# Round by round: a minibinder for a nuclease

The target is a nuclease.

Target sequence: MSTELESLAERLLHDRVSAAGGLCPKLAPVDAGIPDRLVIWEGRVYLVELKRPGGRVRPIQVAWHNRARQAGVEVVLLSGTVEVATWLDDLGVPPLPPRRRGGGRVRRLCD

Starting minibinder: QPKANLLFLAQKYAKDAGLDISDFKPEEYANSEEKFAEYMVKKLKDKDIEVQIKALKVLHDVFTGLQ

Backbone model:
């Protein structure tokens, strides 16, 4: 079910932004087409709509998105964890730290 | 640009946009960007689309100005 894929992408978005010191509050559930998340990173404000593969932007969402862009806020449509990761990479948001499991350590690559 | 405090920018840009934020009480928020963002999310959840769009503009202008 594509709903679970949207949940994974939303978690990735929130976790990477939050771990890096940005803000990623949830906006849903709200009527009238507002996107799923607000992202605040390095003085920029983004509205992020997370779509499942094959998902469509409804007409009321399009009208809302256009008004947000006229107010100067960037609206980004992302489908799946790969697009989320790519967008975050483009913004310069660091990847999540490696998970420590079984006592393993991340070796510093120096010099 | 000299560093500006959050309250000043919020009041300035809310006035410019015509958004009422008189219930934002920064003495309890210690000039916190996170608390301001949480407050503004409530404005984004308003039933009136004009309030929603004004809140977006204020968020944009405030966070741009904090840089």
């Amino acid at each position: 079910m594509s709903t679970e894929l949207e949940s994974l992408a939303e978690r990735l978005l929130h976790d990477r932004v939050s771990a890096a010191g940005g803000l990623c509050p949830k906006l849903a559930p709200v009527d009238a087409g507002i996107p799923d998340r607000l992202v605040i990173w390095e003085g920029r404000v983004y509205l992020v709509e997370l779509k499942r593969p094959g998902g469509r932007v409804r007409p009321i969402q399009v009208a809302w998105h256009n008004r947000a862009r006229q107010a100067g806020v960037e609206v980004v449509l992302l489908s799946g964890t790969v697009e989320v990761a790519t967008w975050l990479d483009d913004l310069g948001v660091p990847p999540l730290p490696p998970r420590r499991r079984g006592g393993g350590r991340v070796r510093r690559l120096c010099d | 640009q000299p560093k500006a405090n959050l309250l000043f920018l919020a009041q300035k840009y809310a006035k410019d946009a015509g958004l009422d934020i008189s219930d934002f009480k920064p003495e309890e928020y210690a000039n916190s960007e996170e608390k301001f963002a949480e407050y503004m999310v409530k404005k984004l959840k308003d039933k009136d689309i004009e309030v929603q769009i004004k809140a977006l503009k204020v968020l944009h202008d405030v966070f741009t100005g904090l840089q």

Nobody has measured binding for any of these designs; the structures, and the effects described for each change, all come from a structure prediction model.

## Round 1: K45H + I49P

The first round changed two binder residues in the starting design, the first parent: K45H on helix 2 and I49P on helix 3. Predicted binding was improved, and the double mutant became the new parent. Binder K45 had packed on target L27 and V30. H45 kept both contacts, added A28, and its side chain hydrogen-bonded to the backbone of L27. Histidine can pair a flat ring with polar groups, which may suit this mixed surface. P49 gave up I49's packing on target W64 and only grazed R67, so its share of the gain is unclear.

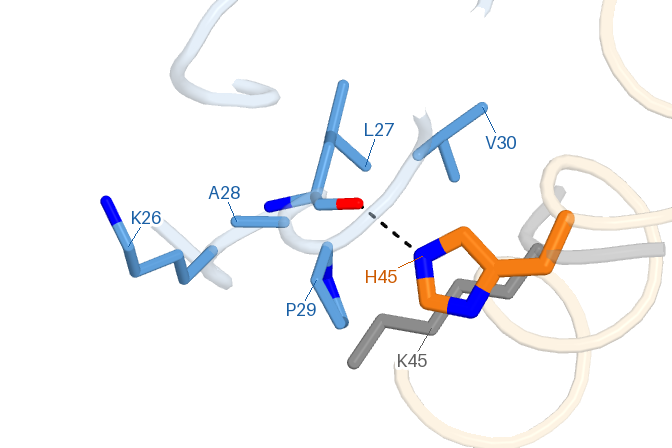
K45H in close-up, with the old side chain in gray, the new one in orange and target residues K26, L27, A28, P29 and V30 in blue. Throughout, dashed lines are the polar contacts of just the one model drawn; only those that persist from model to model count as bonds in the text.

## Round 2: E33Y + H45V

Next came E33Y and H45V, both on the binder's helix 2. Computed binding went down, so the parent was kept. At position 33, glutamate and tyrosine alike made only slight contact with target L23. The clearer change was at 45, where valine still packed on target A28 and V30 but lost both the packing on L27 and the hydrogen bond to its backbone. Valine's side chain cannot hydrogen-bond, which probably hurt, although the paired mutation leaves some doubt.

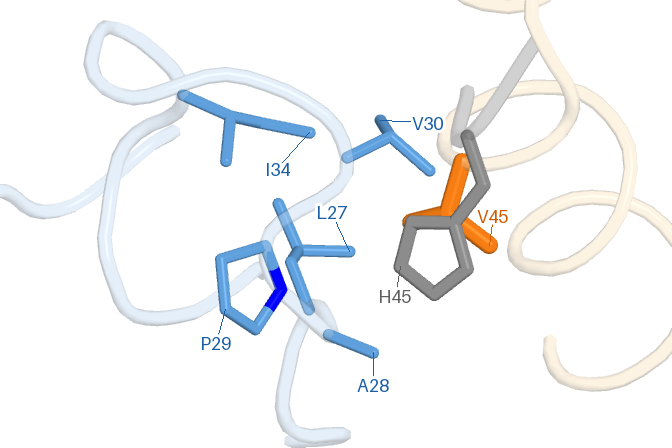
H45V in close-up, with target residues L27, A28, P29, V30 and I34.

## Round 3: I53L + F63T

This round paired I53L with F63T, both on the binder's helix 3. Predicted binding was sharply reduced, and the parent stayed in place. Binder F63 had packed on target L23, I40, G43 and V45; T63 kept only G43 and V45. Threonine is smaller and more polar than phenylalanine, so it probably covers this greasy patch poorly. L53 still packed on target R67 but lost Q70, and a backbone-to-backbone hydrogen bond between binder T64 and target G43 also vanished. The two mutations were not tested apart.

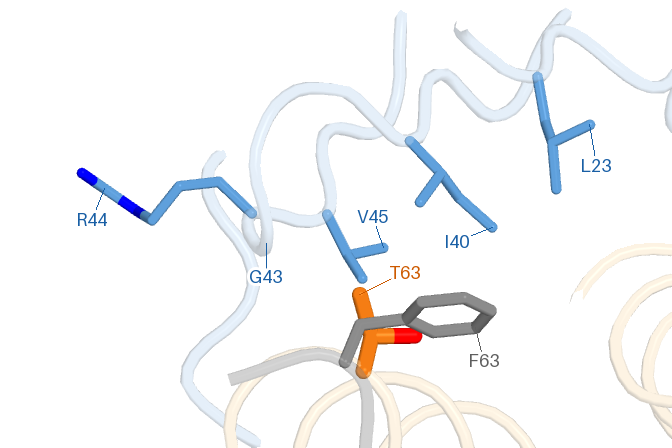
F63T in close-up, with target residues L23, I40, G43, R44 and V45.

## Round 4: P49Y + Q52E

Two helix 3 positions facing target R67 changed together: P49Y and Q52E. Computed binding went down steeply, and the parent was retained. Locally, the swap looked reasonable. Y49 packed on R67, which P49 had barely reached, while E52 kept Q52's packing on target W64 and replaced its hydrogen bond to R67 with a salt bridge. Elsewhere, binder I53 lost target Q70, and F63 lost G43 and V45. The contacts do not say why those losses occurred, but an added salt bridge plainly did not guarantee a better prediction.

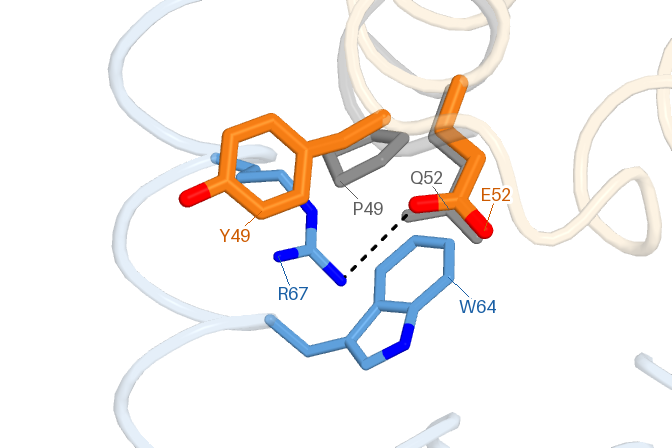
Q52E and P49Y in close-up, with target residues W64 and R67.

## Round 5: H60R + T64S

Further along helix 3, the binder took on H60R and T64S. Predicted binding was improved, and this version became the new parent. H60 had packed on target G72; R60 instead used its side chain to hydrogen-bond to the backbone of A71. Arginine's longer, charged side chain probably helps it reach and satisfy that polar backbone. S64 kept the backbone-to-backbone hydrogen bond that T64 had made with target G43. Binder P49 now packed on R67, and I53 and L56 both gained A71. The round does not separate the two mutations' effects.

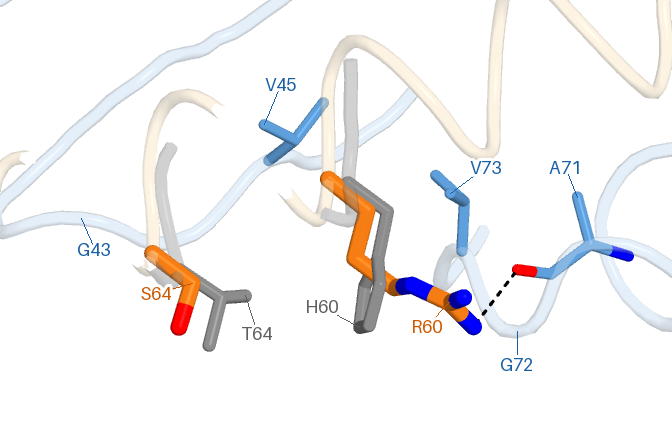
H60R and T64S in close-up, with target residues G43, V45, A71, G72 and V73.

## Round 6: L56E + R60Q

Here L56E was joined by R60Q, one helical turn along helix 3 of the binder. Predicted binding was sharply reduced, leaving the parent unchanged. L56 had packed on target L47, W64, A68, A71 and V73, a largely nonpolar pocket, and R60 had bonded to the backbone of A71. The model could no longer place the new binder confidently, so its contacts cannot be compared. A negative charge among those nonpolar neighbors is a likely problem, but R60Q may have contributed.

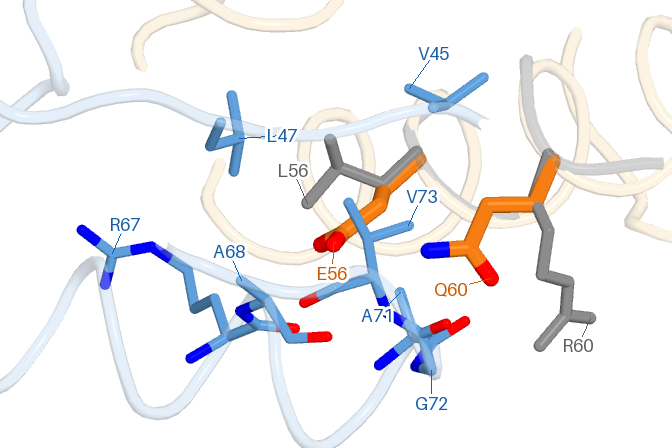
L56E and R60Q laid onto the earlier design's pose, with target residues V45, L47, R67, A68, A71, G72 and V73.

## Round 7: L44R + Q52N

L44R on helix 2 and Q52N on helix 3 were tried together. Computed binding went down sharply, and the parent held its place. Binder L44 had packed on target W64; R44 turned to V30 instead, packing on it and hydrogen-bonding to its backbone. N52 lost Q52's contacts with W64 and R67 and hydrogen-bonded to target D31. Both residues therefore left W64, a large aromatic surface. Losing that shared contact may have cost more than the new polar bonds returned, though the round cannot apportion the damage.

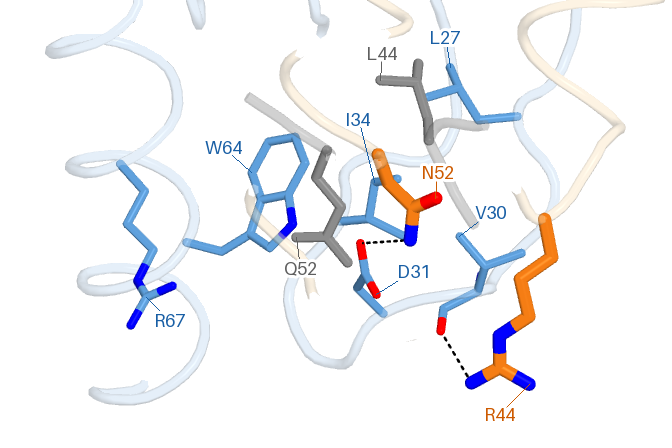
Q52N and L44R in close-up, with target residues L27, V30, D31, I34, W64 and R67.

## Round 8: H45K + P49I

H45K and P49I put the starting design's residues back at both positions, now alongside R60 and S64. Predicted binding was unchanged, so the parent stayed. K45 kept packing on target L27 but lost V30 and the hydrogen bond to L27's backbone. I49 traded P49's contact with R67 for W64. Binder E50 gained a salt bridge with R67, while Q52's hydrogen bond moved from R67 to W64. These gains may have offset the losses. Either way, the first round's advantage did not show up clearly in this background.

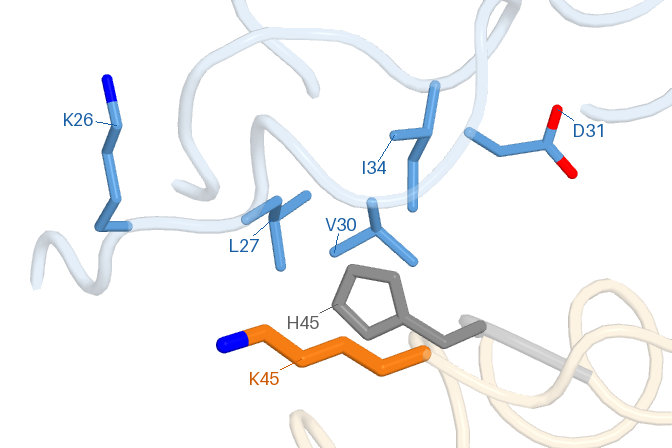
H45K in close-up, with target residues K26, L27, V30, D31 and I34.

## Round 9: F8Y + Y29K

Two binder positions away from the interface changed next: F8Y on helix 1 and Y29K in a loop. Predicted binding was unchanged, and the parent was kept. None of the four side chains, old or new, made a steady contact with the target. That fits the flat result: swapping one aromatic for another at 8, and an aromatic for a positive charge at 29, altered nothing the target could feel directly. Any effect on the binder's own stability is a separate question that this comparison leaves open.

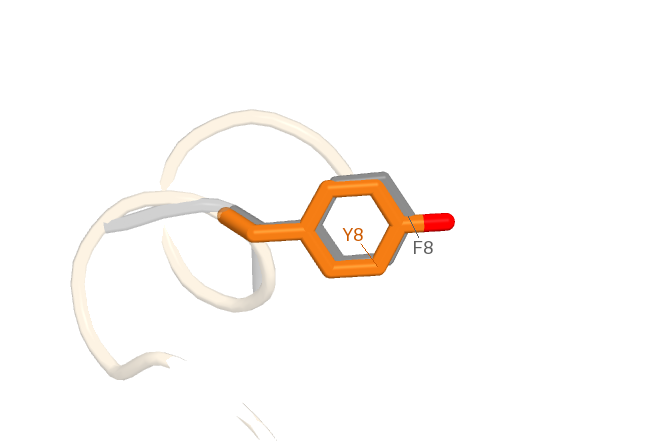
F8Y in close-up, with no target residue close enough to be drawn.

## Round 10: E33R + L59I

This pair placed E33R on the binder's helix 2 and L59I on helix 3. Computed binding held steady, and the parent remained. E33 had scarcely contacted target L23; R33 packed on it and its side chain hydrogen-bonded to the backbone of G21. I59 kept L59's packing on target L38 and added V45, but binder F63 lost V45. Leucine and isoleucine are similarly sized and nonpolar, which may explain the tolerance at 59. The extra contacts at 33 brought no visible overall benefit.

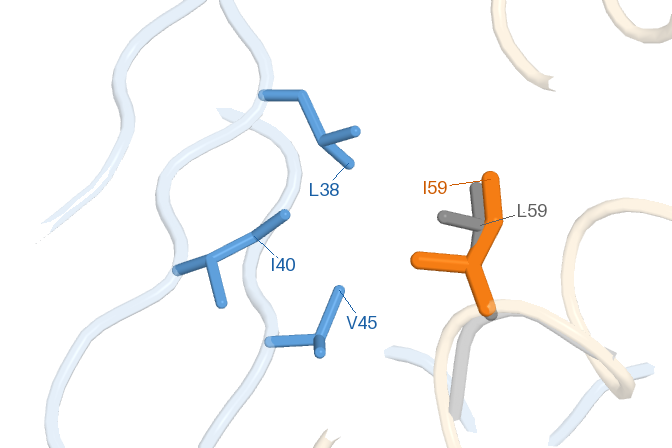
L59I in close-up, with target residues L38, I40 and V45.

## Round 11: L44V + R60Y

L44V on helix 2 came with R60Y on helix 3. Predicted binding was sharply reduced, and the parent was not replaced. V44 packed on target L27 rather than W64, perhaps because the shorter side chain could not cover the same surface. Y60 lost R60's hydrogen bond to the backbone of A71 and made only light contact with target R44 and V45. Binder P49 also lost R67, and I53 lost Q70 and A71. With so much changing at once, neither mutation can be blamed alone.

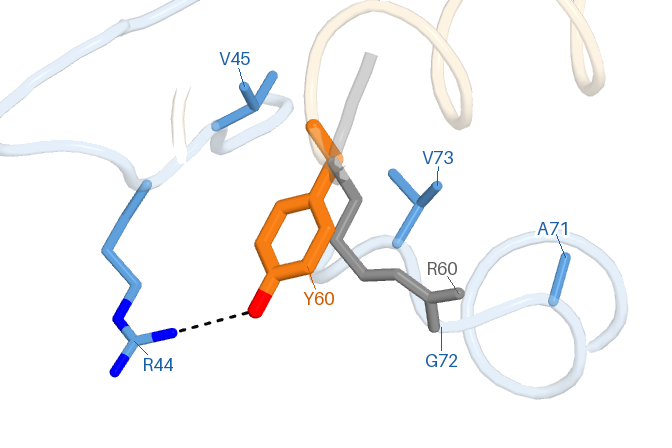
R60Y in close-up, with target residues R44, V45, A71, G72 and V73.

## Round 12: E50D + K57R

Both mutations here, E50D and K57R, were on helix 3 of the binder and preserved charge. Predicted binding was unchanged, so the parent carried on. Neither E50 nor D50 had a steady target contact. K57 had packed on target A71; R57 did the same and added a side-chain hydrogen bond to the backbone of Q70. Keeping a long, positively charged side chain probably made that swap easy to accept, but the additional bond did not lift the prediction.

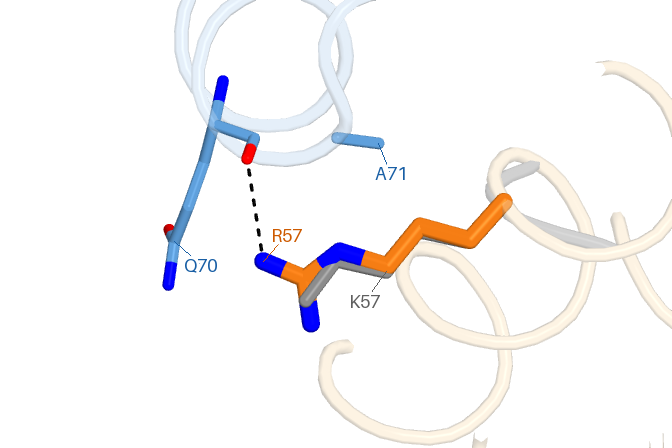
K57R in close-up, with target residues Q70 and A71.

## Round 13: Q52Y + R60E

Q52Y and R60E altered two polar contacts on the binder's helix 3. Computed binding fell steeply, and the parent was kept. Y52 still packed on target W64 but lost both the packing on R67 and the hydrogen bond to it. E60 gave up the bond to A71's backbone, yet gained a salt bridge with target R44, packing on R44 and V45, and a hydrogen bond to V45's backbone. Those new contacts evidently did not rescue the pair. The lost link to R67 may matter, but the contacts alone do not settle it.

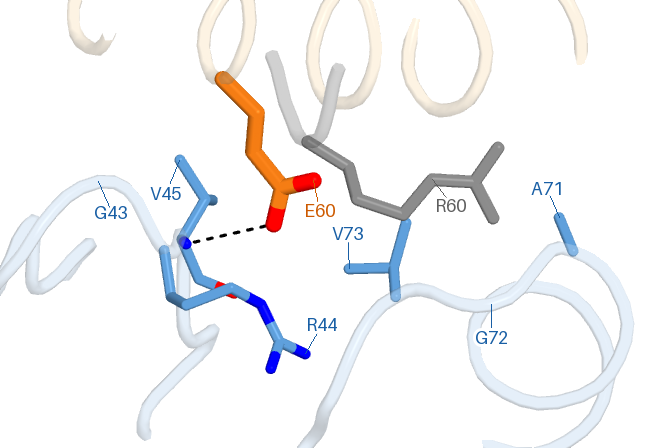
R60E in close-up, with target residues G43, R44, V45, A71, G72 and V73.

## Round 14: A37V + I53M

A37V on helix 2 and I53M on helix 3 both enlarged a nonpolar binder side chain. Predicted binding was unchanged, and the parent stayed. V37 packed on target L23, P25 and I40, which A37 had only brushed. M53 kept R67 and A71, dropped Q70 and picked up W64. Methionine's size and nonpolar character probably let it stand in for isoleucine. Binder Q52, meanwhile, exchanged its hydrogen bond to R67 for one to W64, and P49 lost R67.

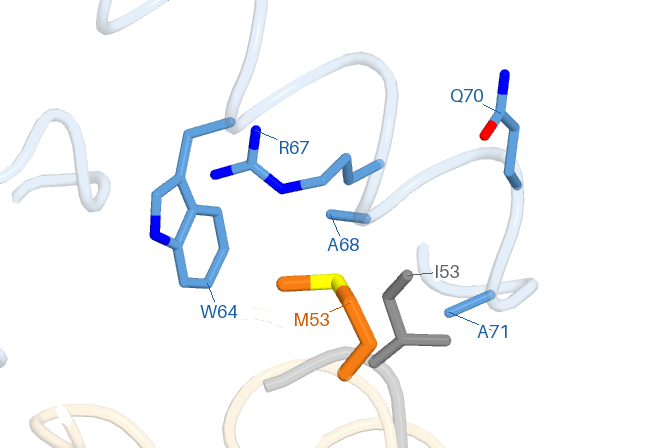
I53M in close-up, with target residues W64, R67, A68, Q70 and A71.

## Round 15: E34M + D46K

E34M, on helix 2, was combined with D46K in the loop that follows. Computed binding stayed level, and the parent was unchanged. Both E34 and M34 packed on target L23, so the negative charge does not seem essential there. At 46, neither aspartate nor lysine made a steady target contact. Binder L56 lost its packing on V73, but that caused no clear shift in the prediction.

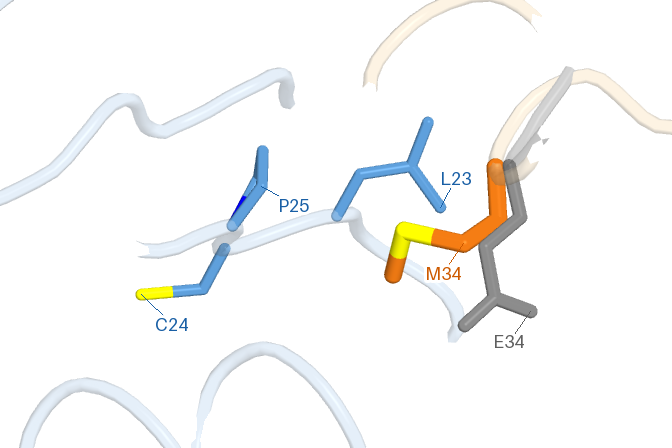
E34M in close-up, with target residues L23, C24 and P25.

## Round 16: L44W + R60V

L44W on helix 2 was paired with R60V on helix 3. Predicted binding was sharply reduced, and the parent held. Although tryptophan is large and nonpolar, W44 made no steady target contact, whereas L44 had packed on target W64. It may simply be too bulky for the space. V60 packed on target V45 and V73 but, lacking a polar side chain, lost the hydrogen bond to A71's backbone. Either change could have contributed.

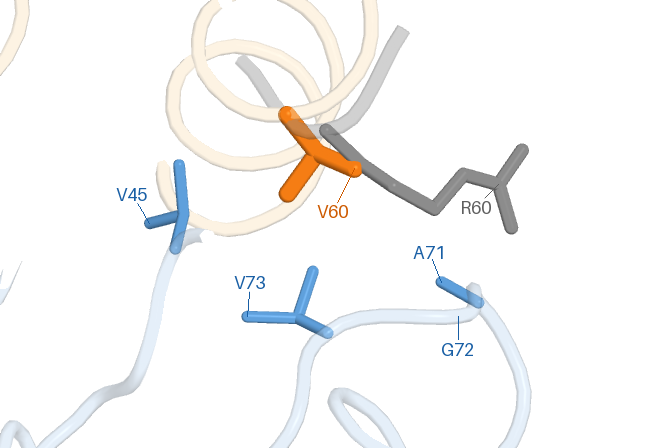
R60V in close-up, with target residues V45, A71, G72 and V73.

## Round 17: P49I + I53M

P49I and I53M revisited two helix 3 positions on the binder. Predicted binding was unchanged, so the parent stayed. I49 packed on target R67, as P49 had. M53 kept R67, lost Q70 and A71, and gained W64. Binder E50 formed a salt bridge with R67, and Q52's hydrogen bond passed from R67 to W64. Nonpolar side chains again seemed acceptable at both sites, perhaps because the surface around W64 and R67 offers alternative contacts.

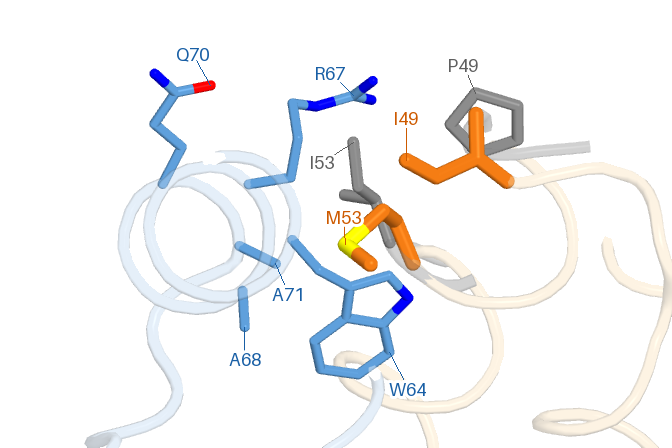
I53M and P49I in close-up, with target residues W64, R67, A68, Q70 and A71.

## Round 18: R60K + F63W

R60K and F63W, both on the binder's helix 3, each kept the general character of the original side chain. Computed binding was level with the parent, which was retained. K60 lost the hydrogen bond to A71's backbone but packed on target G72 and V73. W63 kept I40, lost L23 and V45, and gained G43. Preserving positive charge at 60 and a large aromatic ring at 63 may explain why the pair was tolerated.

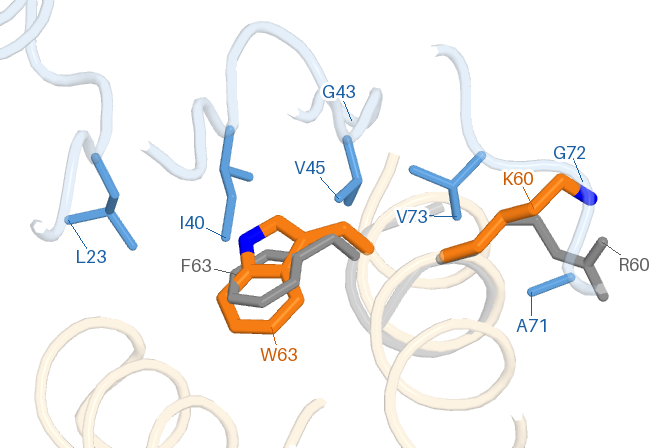
F63W and R60K in close-up, with target residues L23, I40, G43, V45, A71, G72 and V73.

## Round 19: E34I + L56K

E34I on helix 2 was joined by L56K on helix 3. Predicted binding was sharply reduced, and the parent remained in place. E34 had packed on target L23, and L56 on L47, W64, A68, A71 and V73. The model found no confident placement for the new binder, so its contacts cannot be read. Putting a charged lysine among mostly nonpolar neighbors is a plausible cause, but E34I was not tested separately.

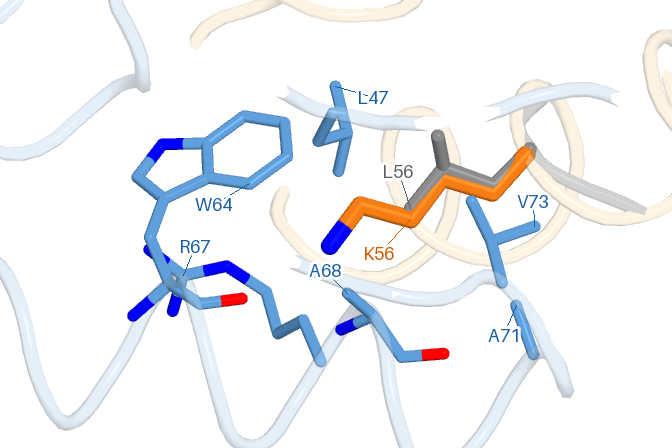
L56K laid onto the earlier design's pose, with target residues L47, W64, R67, A68, A71 and V73.

## The final design

The best design overall was the round 5 parent, which carries K45H + I49P + H60R + T64S. Its predicted binding was far better than the starting design's.

Final minibinder: QPKANLLFLAQKYAKDAGLDISDFKPEEYANSEEKFAEYMVKKLHDKDPEVQIKALKVLRDVFSGLQ

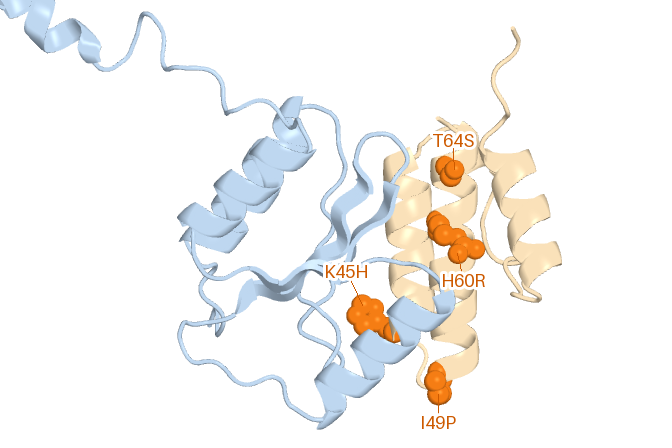
The whole final complex, with the target in pale blue, the binder in pale orange and the side chains that differ from the start as orange spheres.

## What this target wants from a binder

The predictions favor a nonpolar core on helices 2 and 3. Leucine at 56 sits among target L47, W64, A68, A71 and V73; both charged replacements coincided with a lost pose. Leucine at 44 also looks valuable: arginine, valine and tryptophan each accompanied a steep drop, though always with a second mutation. Position 63 favors a large aromatic near I40, and position 53 accepts isoleucine or methionine.

Polar contacts matter around this core. Glutamine at 52 can bond to target R67 or W64, and every replacement came in a sharply weaker pair. Position 60 favors a long, positively charged side chain: arginine was in an improved pair and lysine in a neutral one, while glutamine, tyrosine, glutamate and valine all appeared in poor ones. At 45, histidine or lysine looks safer than valine.

Positions 33, 34, 49, 50, 57 and 59 accepted some changes, so they offer room to explore, with care over what goes in. Above all, the predictions advise against charge at 56 and against trusting a new salt bridge or hydrogen bond by itself. Several designs gained one and still fared much worse. Because mutations came in pairs, testing them singly would be the natural next step.